Tuning a minibinder against an alpha beta hydrolase

A tryptophan on one helix of the target, an alpha beta hydrolase, offered a broad aromatic surface for a binder to rest against. Much of the remaining site was made of loops, with a mix of hydrophobic, polar and charged side chains. All structures and binding effects described here were predicted by computation, and none was measured.

The target sequence: MIKQKLKIEGIPAILWGGESDKILIAIHGNMSNKADDVIVIFAEEATAQGYQVISFDLPEHGDRKEETYVCKVQNCVHDLDIIMRYTQKQWHEISIFACSMGAYFSLLAYHHLPLKQCLFLSPVLDMERIIKNMMTWFSVSEDRLKVEKEISTPIGRTLYWDYYCYVKSHPIDTWNKPTAILYGSEDDLCEYDVISTFASRFHCQLKVMERGKHYFHTKEQLQFYRQWLKEHLTAK

The starting minibinder, 82 residues long: DRLMRRLRAQLIAALQIALEKMKEKIKTAGGGHRRRLRAASRRTASMLALLQRRGDRVTEDELDEAMKIFKAAVKVINAPTD

In silico complex, binder last:
């Protein structure tokens, strides 16, 4: 499979596939990167269907672990905007794939755009609930977070006051793009009621993998994911 | 598996924190709350030992069970005191 490493205004990226008028922007989740298994499988299936794929590293991930640019919502949305502008200059049909927190950032950055389709894997759709759950798990009060601004957690996620405030002030009210969701029934980070409510509200196609988890990484999980991609990426 | 090693390390750290919080709360808890804290502490310590012993041989089911035990411990820690 053709792959080309590039940087887009300093953002490390990979362009997958031979020339096409159709592009998919692939946005990875936490503990992942632009060339992780989920992204490679996605690029394989999408390029087999005549798409190009562009994947890139979010702040603190992949080739950006040595940078001081942290993985905050403001920075991630800014980077998604950079990738979209680059894409809009070169492709006419733009679609997205997003995993986990990458899906949340795409809801914020792309809600006003005429995307052809969206594919979400284990999407974070209610970041406020996730932040509040983490605050509860680690006994972080709202007042403490406000005073300290930044609190590390043992699970590798830093709580930021300005992130939490941004999330509270930017509810997800608009999403009118054709969207398909793959969700593991035993996802212990993203709750089913959040996923099913979003899918109903915004008319998404929802596929549930029985006994699937938040992170699709085993051979069985990745085979299920690949089959789901084939169902949704087939020429329409 | 890099994902499995990272998840194991994160859960060990989280279970250690939950165990320490329960040990402190037991000092002042009474009645049913103390019993629930002791039960959750035993399950937490057992899972912590298992994750430490398994090292790179940890399974996805063991990590899933560890997460469930952690969430249950947090519920007991945060339960209203009687």
């Amino acid at each position: 499979m053709i792959k080309q490493k590039l940087k887009i205004e300093g953002i490390p990226a990979i362009l997958w596939g031979g020339e096409s008028d159709k592009i998919l922007i692939a946005i990875h989740g936490n503990m992942s990167n632009k060339a992780d298994d989920v992204i490679v499988i996605f690029a394989e299936e999408a390029t087999a269907q005549g798409y190009q794929v562009i994947s890139f590293d979010l702040p603190e991930h992949g080739d950006r672990k040595e940078e001081t640019y942290v993985c905050k919502v403001q920075n991630c949305v800014h980077d998604l905007d950079i990738i979209m502008r680059y894409t809009q200059k070169q492709w006419h049909e733009i679609s997205i794939f997003a995993c986990s927190m990458g899906a949340y950032f795409s809801l914020l950055a792309y809600h006003h755009l005429p995307l052809k389709q969206c594919l979400f894997l284990s999407p974070v759709l209610d970041m406020e609930r996730i932040i509040k759950n983490m605050m509860t798990w680690f006994s972080v009060s709202e007042d403490r977070l406000k005073v300290e601004k930044e609190i590390s957690t043992p699970i590798g996620r830093t709580l930021y006051w300005d992130y939490y405030c941004y999330v509270k002030s930017h509810p997800i009210d608009t999403w009118n793009k054709p969207t398909a969701i793959l969700y593991g029934s035993e996802d212990d980070l993203c709750e089913y009621d959040v996923i099913s409510t979003f899918a109903s509200r915004f008319h998404c196609q929802l596929k549930v993998m029985e006994r699937g988890k938040h992170y699709f990484h085993t051979k069985e999980q990745l085979q299920f994911y690949r089959q789901w991609l084939k169902e949704h990426l087939t020429a329409k | 598996d890099r994902l499995m090693r990272r998840l194991r390390a994160q859960l060990i750290a989280a279970l250690q924190i939950a165990l320490e919080k329960m040990k402190e709360k037991i000092k002042t808890a009474g009645g049913g709350h103390r019993r629930r804290l002791r039960a959750a502490s035993r399950r937490t310590a057992s899972m912590l030992a298992l994750l430490q012993r398994r090292g790179d041989r940890v399974t996805e089911d063991e990590l899933d069970e560890a997460m469930k035990i952690f969430k249950a411990a947090v519920k007991v820690i945060n339960a209203p005191t009687d």

The binder's first helix lay against target residues Met31, Pro154, Ile155, Tyr215 and His217. Its third helix ran from the target's His217 past Asp188 to that tryptophan, Trp137. Each step made one mutation in the parent, meaning the best design so far, and was compared with it.

The first step put isoleucine in place of Gln10, in the binder's first helix, and ranked worse. Glutamine had rested against the target's Ile155 and hydrogen bonded to its backbone. An isoleucine side chain cannot make that bond, but the variant could not be placed reliably on the target, so the cause remained uncertain.

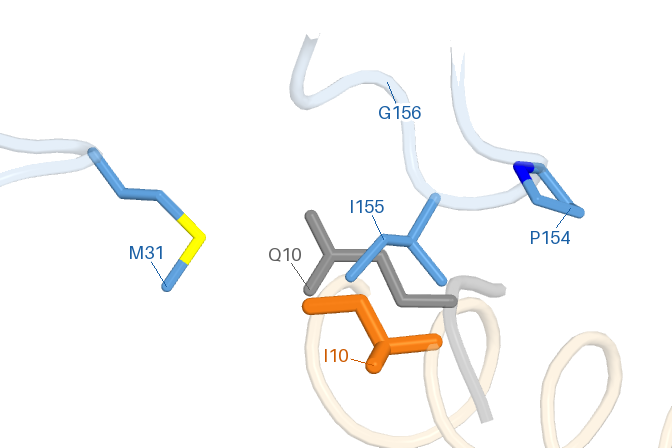
Isoleucine in place of Gln10 near target Pro154 and Ile155, with the old side chain gray, the new one orange and target residues blue. The close-ups each come from a single predicted structure, whose polar contacts are dashed; the text goes by what most predictions agree on, which may be fewer bonds.

Arginine in place of Glu60, in the third helix, was predicted to bind more weakly. Glutamate had hydrogen bonded to the target's His217 and Gln221, whereas the variant had no dependable bound structure. A longer, positive hydrogen bond donor probably suited those partners poorly.

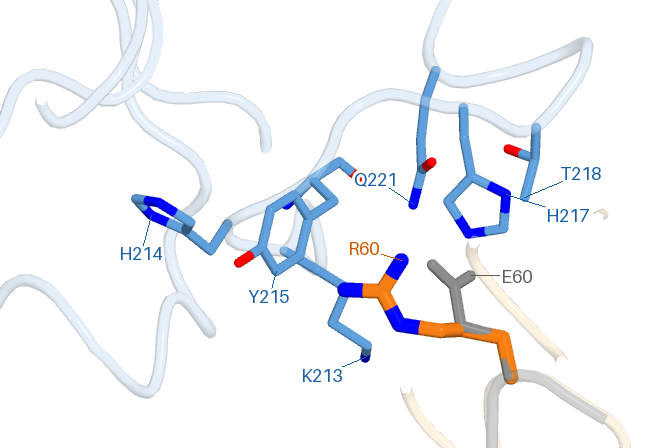
Arginine in place of Glu60, overlaid on the parent's pose near target His217 and Gln221.

Next door, threonine in place of Asp61 was predicted to be deleterious. Aspartate had only grazed the target's Arg211 and Lys213, so direct contact explained little, and the variant's placement was uncertain. Attraction between opposite charges, which needs no close packing, may have mattered.

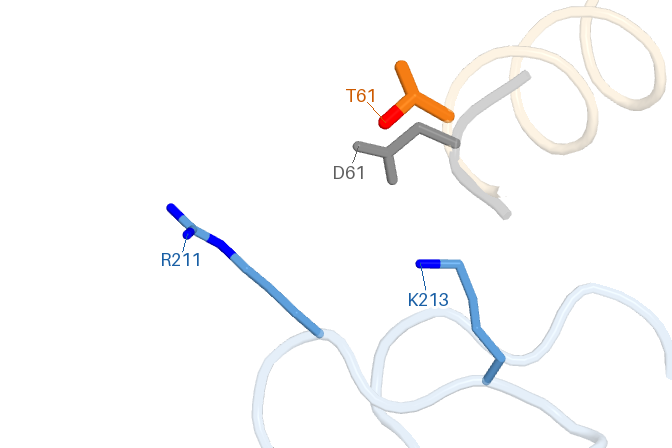
Threonine in place of Asp61, beside target Arg211 and Lys213.

With histidine in place of Met4, in the first helix, predicted binding was weaker. Methionine had leaned on the target's His217, perhaps fitting it better than a rigid, more polar ring could. No convincing complex emerged for the variant.

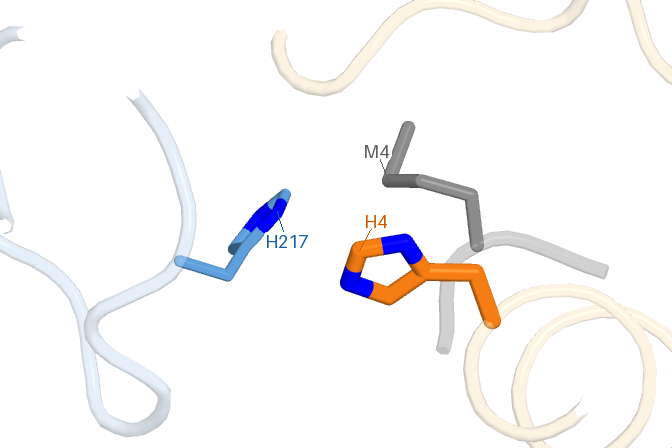
Histidine in place of Met4, overlaid on the parent's pose beside target His217.

Valine in place of Phe70, in the third helix, ranked worse. The phenylalanine ring had lain against the target's Trp137. Valine was probably too short to cover that surface, though the model was too uncertain to show its contacts.

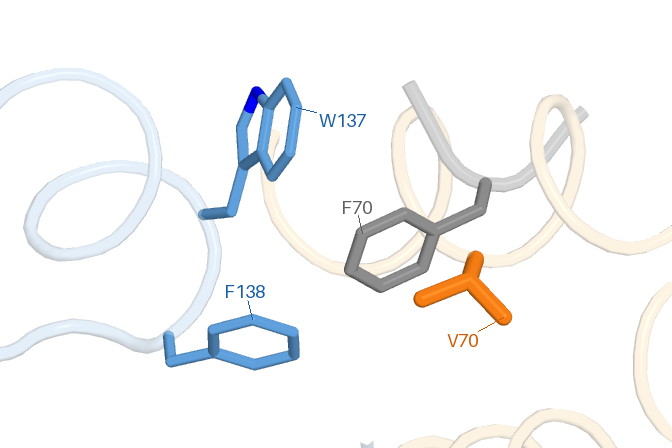
Valine in place of Phe70, with target Trp137 and Phe138.

In the loop at the binder's N terminus, arginine in place of Asp1 was predicted to weaken binding. Aspartate had hydrogen bonded to the target's His217, and the variant found no clear position on the target. As at position 60, losing an acceptor beside this histidine was a plausible cause.

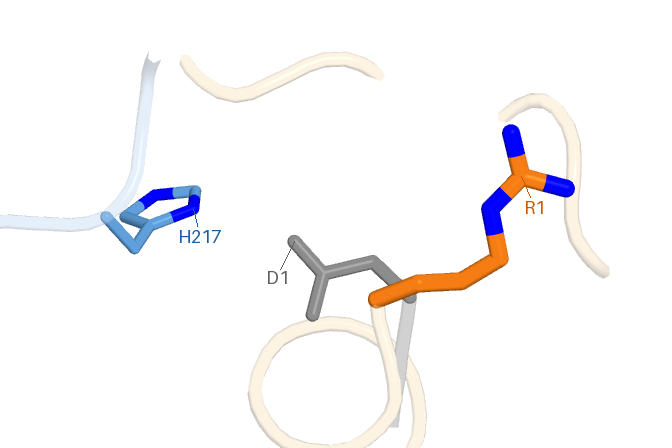
Arginine in place of Asp1, overlaid on the parent's pose next to target His217.

Asparagine in place of Glu60 ranked worse, leaving the starting design as the parent. Its contacts could not be assigned with confidence. Asparagine can form hydrogen bonds but is shorter and uncharged, which suggested that the target's His217 and Gln221 favored glutamate's reach, its charge or both.

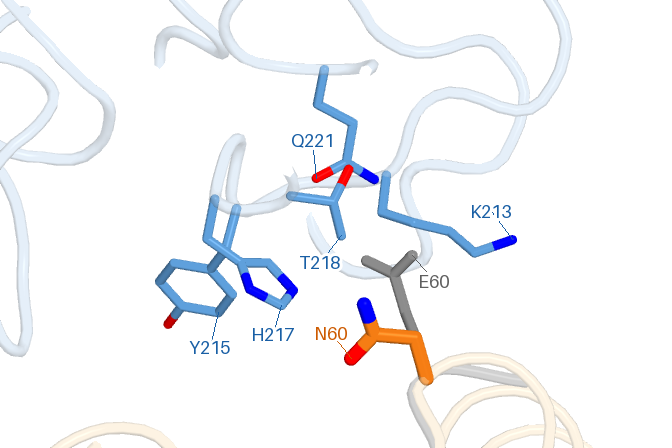
Asparagine in place of Glu60, overlaid on the parent's pose near target His217 and Gln221.

Arginine in place of Ile77, late in the third helix, ranked far better and became the parent. Isoleucine had made no lasting contact, while arginine hydrogen bonded to the target's Ser139 and the backbone of Thr136. The binder's Lys21 lost its own bond to Ser139. Arginine's long reach may have helped secure this end of the interface in this parent.

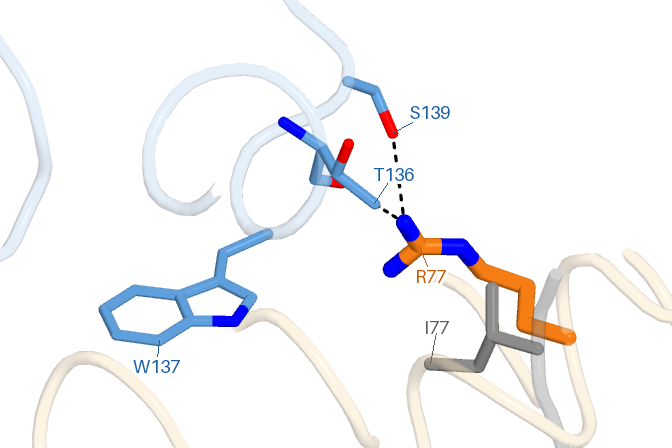
Arginine in place of Ile77, with target Thr136, Trp137 and Ser139.

Serine in place of Asp64, also in the third helix, was predicted to bind more tightly and was carried forward. In the parent, aspartate had formed a salt bridge with the target's Lys213 but sat close to the negative Glu186 and Asp188. Serine hydrogen bonded to Asp188 instead. Relief from repulsion, together with that bond, apparently outweighed the lost salt bridge.

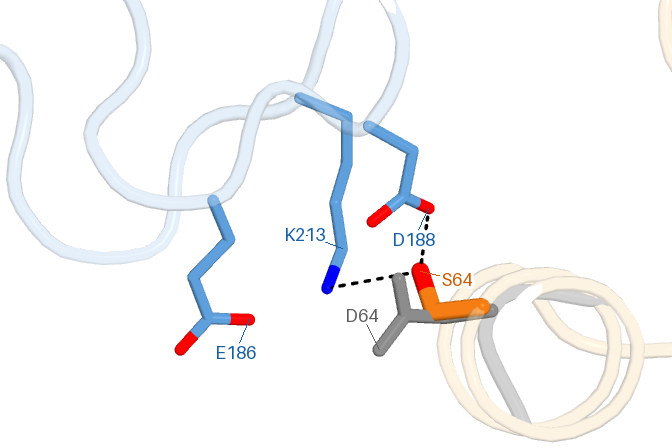
Serine in place of Asp64, among target Glu186, Asp188 and Lys213.

Phenylalanine in place of Ile17, in the first helix, was predicted to be beneficial and was kept as well. Isoleucine had touched the target's Pro154, and the larger ring reached both Pro154 and Phe138, probably burying more hydrophobic surface. The binder's Gln10 lost its hydrogen bond to the target's Ile155 backbone, so that bond seemed dispensable here.

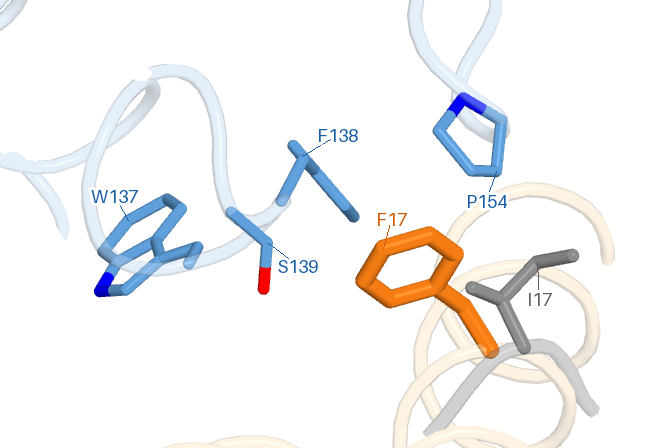
Phenylalanine in place of Ile17, near target Phe138 and Pro154.

Predicted binding was weaker with tyrosine in place of Val74, in the third helix, so valine stayed. Both side chains sat against the target's Thr136 and Trp137, but with tyrosine the binder's Arg77 lost its bond to the Thr136 backbone. The extra bulk found no new partner and may have crowded this corner.

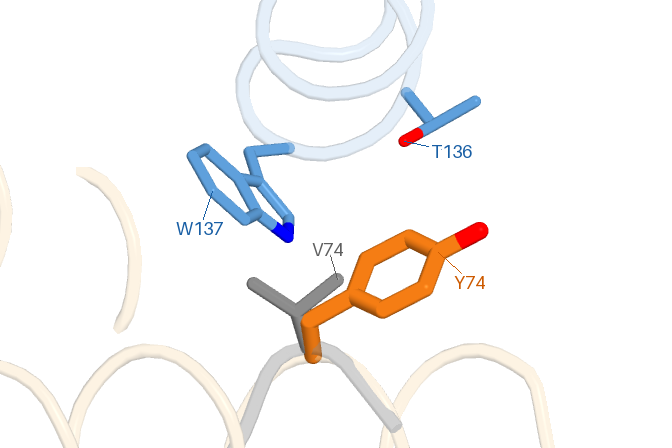
Tyrosine in place of Val74, beside target Thr136 and Trp137.

Isoleucine in place of Arg77, restoring the starting residue, was predicted to be neutral, and the parent kept arginine. The bonds to the target's Thr136 and Ser139 disappeared, and isoleucine again had no regular partner. The contacts did not explain why undoing a large gain made so little difference. Possibly the binder's Ser64 and Phe17 now supported the interface well enough without it.

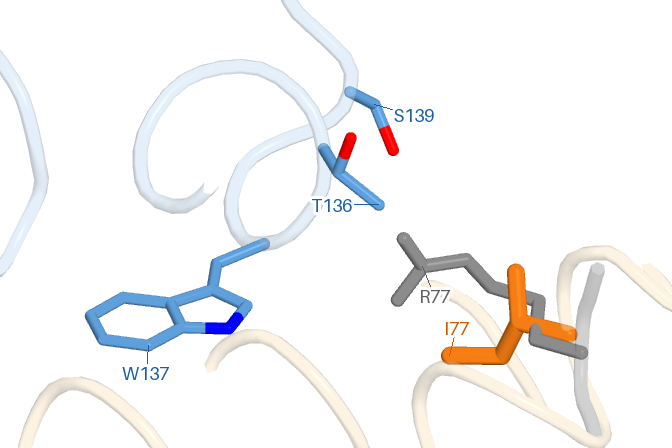
Isoleucine in place of Arg77, with target Thr136, Trp137 and Ser139.

Tryptophan in place of Arg77 also ranked about level with the parent and was not kept. The ring only brushed the target's Thr136, Trp137 and Ser139. Elsewhere in the binder, Lys21 regained its bond to Ser139, while Ser64 lost one it had by then formed with the target's Lys213. Position 77 appeared tolerant in this parent.

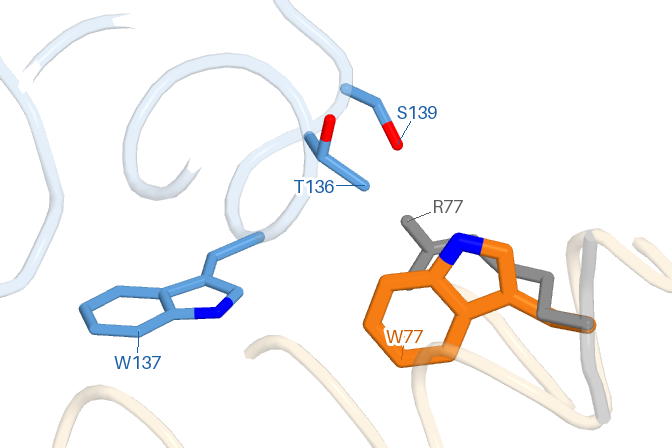
Tryptophan in place of Arg77, with target Thr136, Trp137 and Ser139.

Phenylalanine in place of Leu3, in the first helix, left predicted binding about the same, so leucine remained. The ring preserved leucine's contacts with the target's Tyr215 and His217 and added Met31. The binder's Arg2 also gained a hydrogen bond to the Met31 backbone and a salt bridge with the target's Asp36. These extra contacts did not translate into a better rank.

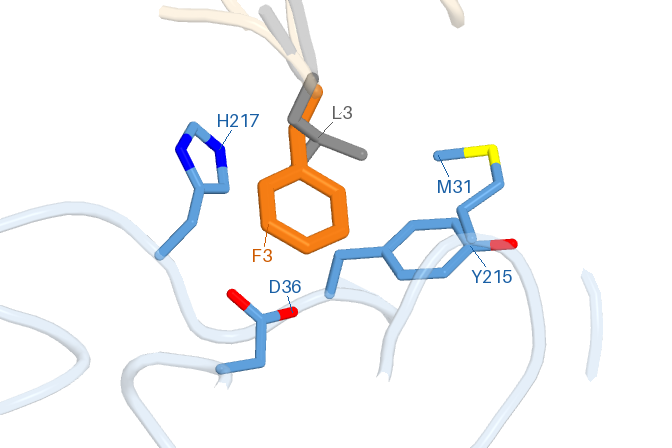
Phenylalanine in place of Leu3, with target Met31, Asp36, Tyr215 and His217.

Lysine in place of Phe17 ranked far worse. Phenylalanine had covered the target's Phe138 and Pro154, and the variant yielded no trustworthy bound arrangement. A charge was probably costly on this nonpolar patch, consistent with the order of phenylalanine ahead of isoleucine and far ahead of lysine.

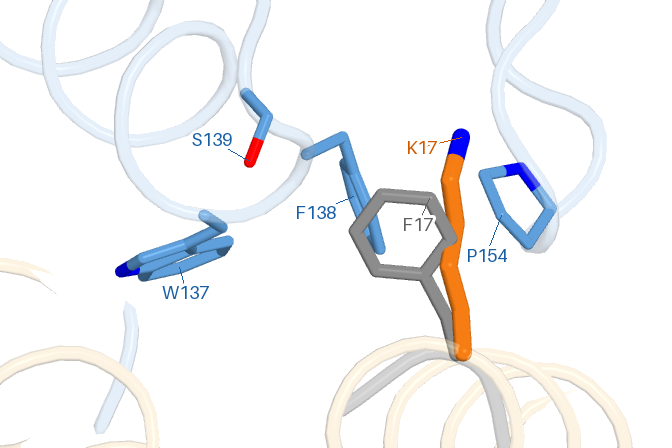
Lysine in place of Phe17, overlaid on the parent's pose near target Phe138 and Pro154.

The best design overall carried Phe17, Ser64 and Arg77. It ranked far better than the start, and its interface was predicted with confidence.

Its sequence: DRLMRRLRAQLIAALQFALEKMKEKIKTAGGGHRRRLRAASRRTASMLALLQRRGDRVTEDELSEAMKIFKAAVKVRNAPTD

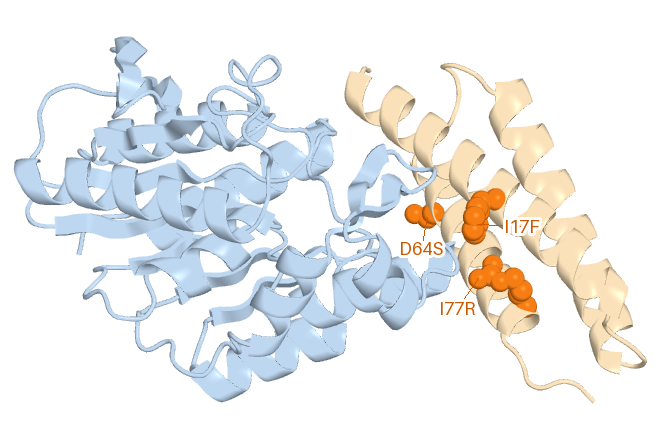
The whole final complex, with the target pale blue, the binder pale orange and side chains that differ from the start as orange spheres.

Against this target, the predictions favored aromatic rings at binder positions 17 and 70, covering the hydrophobic surface of Trp137, Phe138 and Pro154. Around the target's His217, they preferred the binder's acidic Asp1 and Glu60 and its flexible Met4. They also favored glutamine at position 10, aspartate at 61 facing the target's Arg211 and Lys213, and a small, neutral serine at 64 beside the target's Glu186 and Asp188. Arginine at 77 gave a large predicted gain but was replaceable once Ser64 and Phe17 were present, and position 3 accepted leucine or phenylalanine. The choices to avoid were positive charge at 1, 17 or 60, negative charge at 64, a shorter side chain at 60 or 70, and a bulky ring at 74.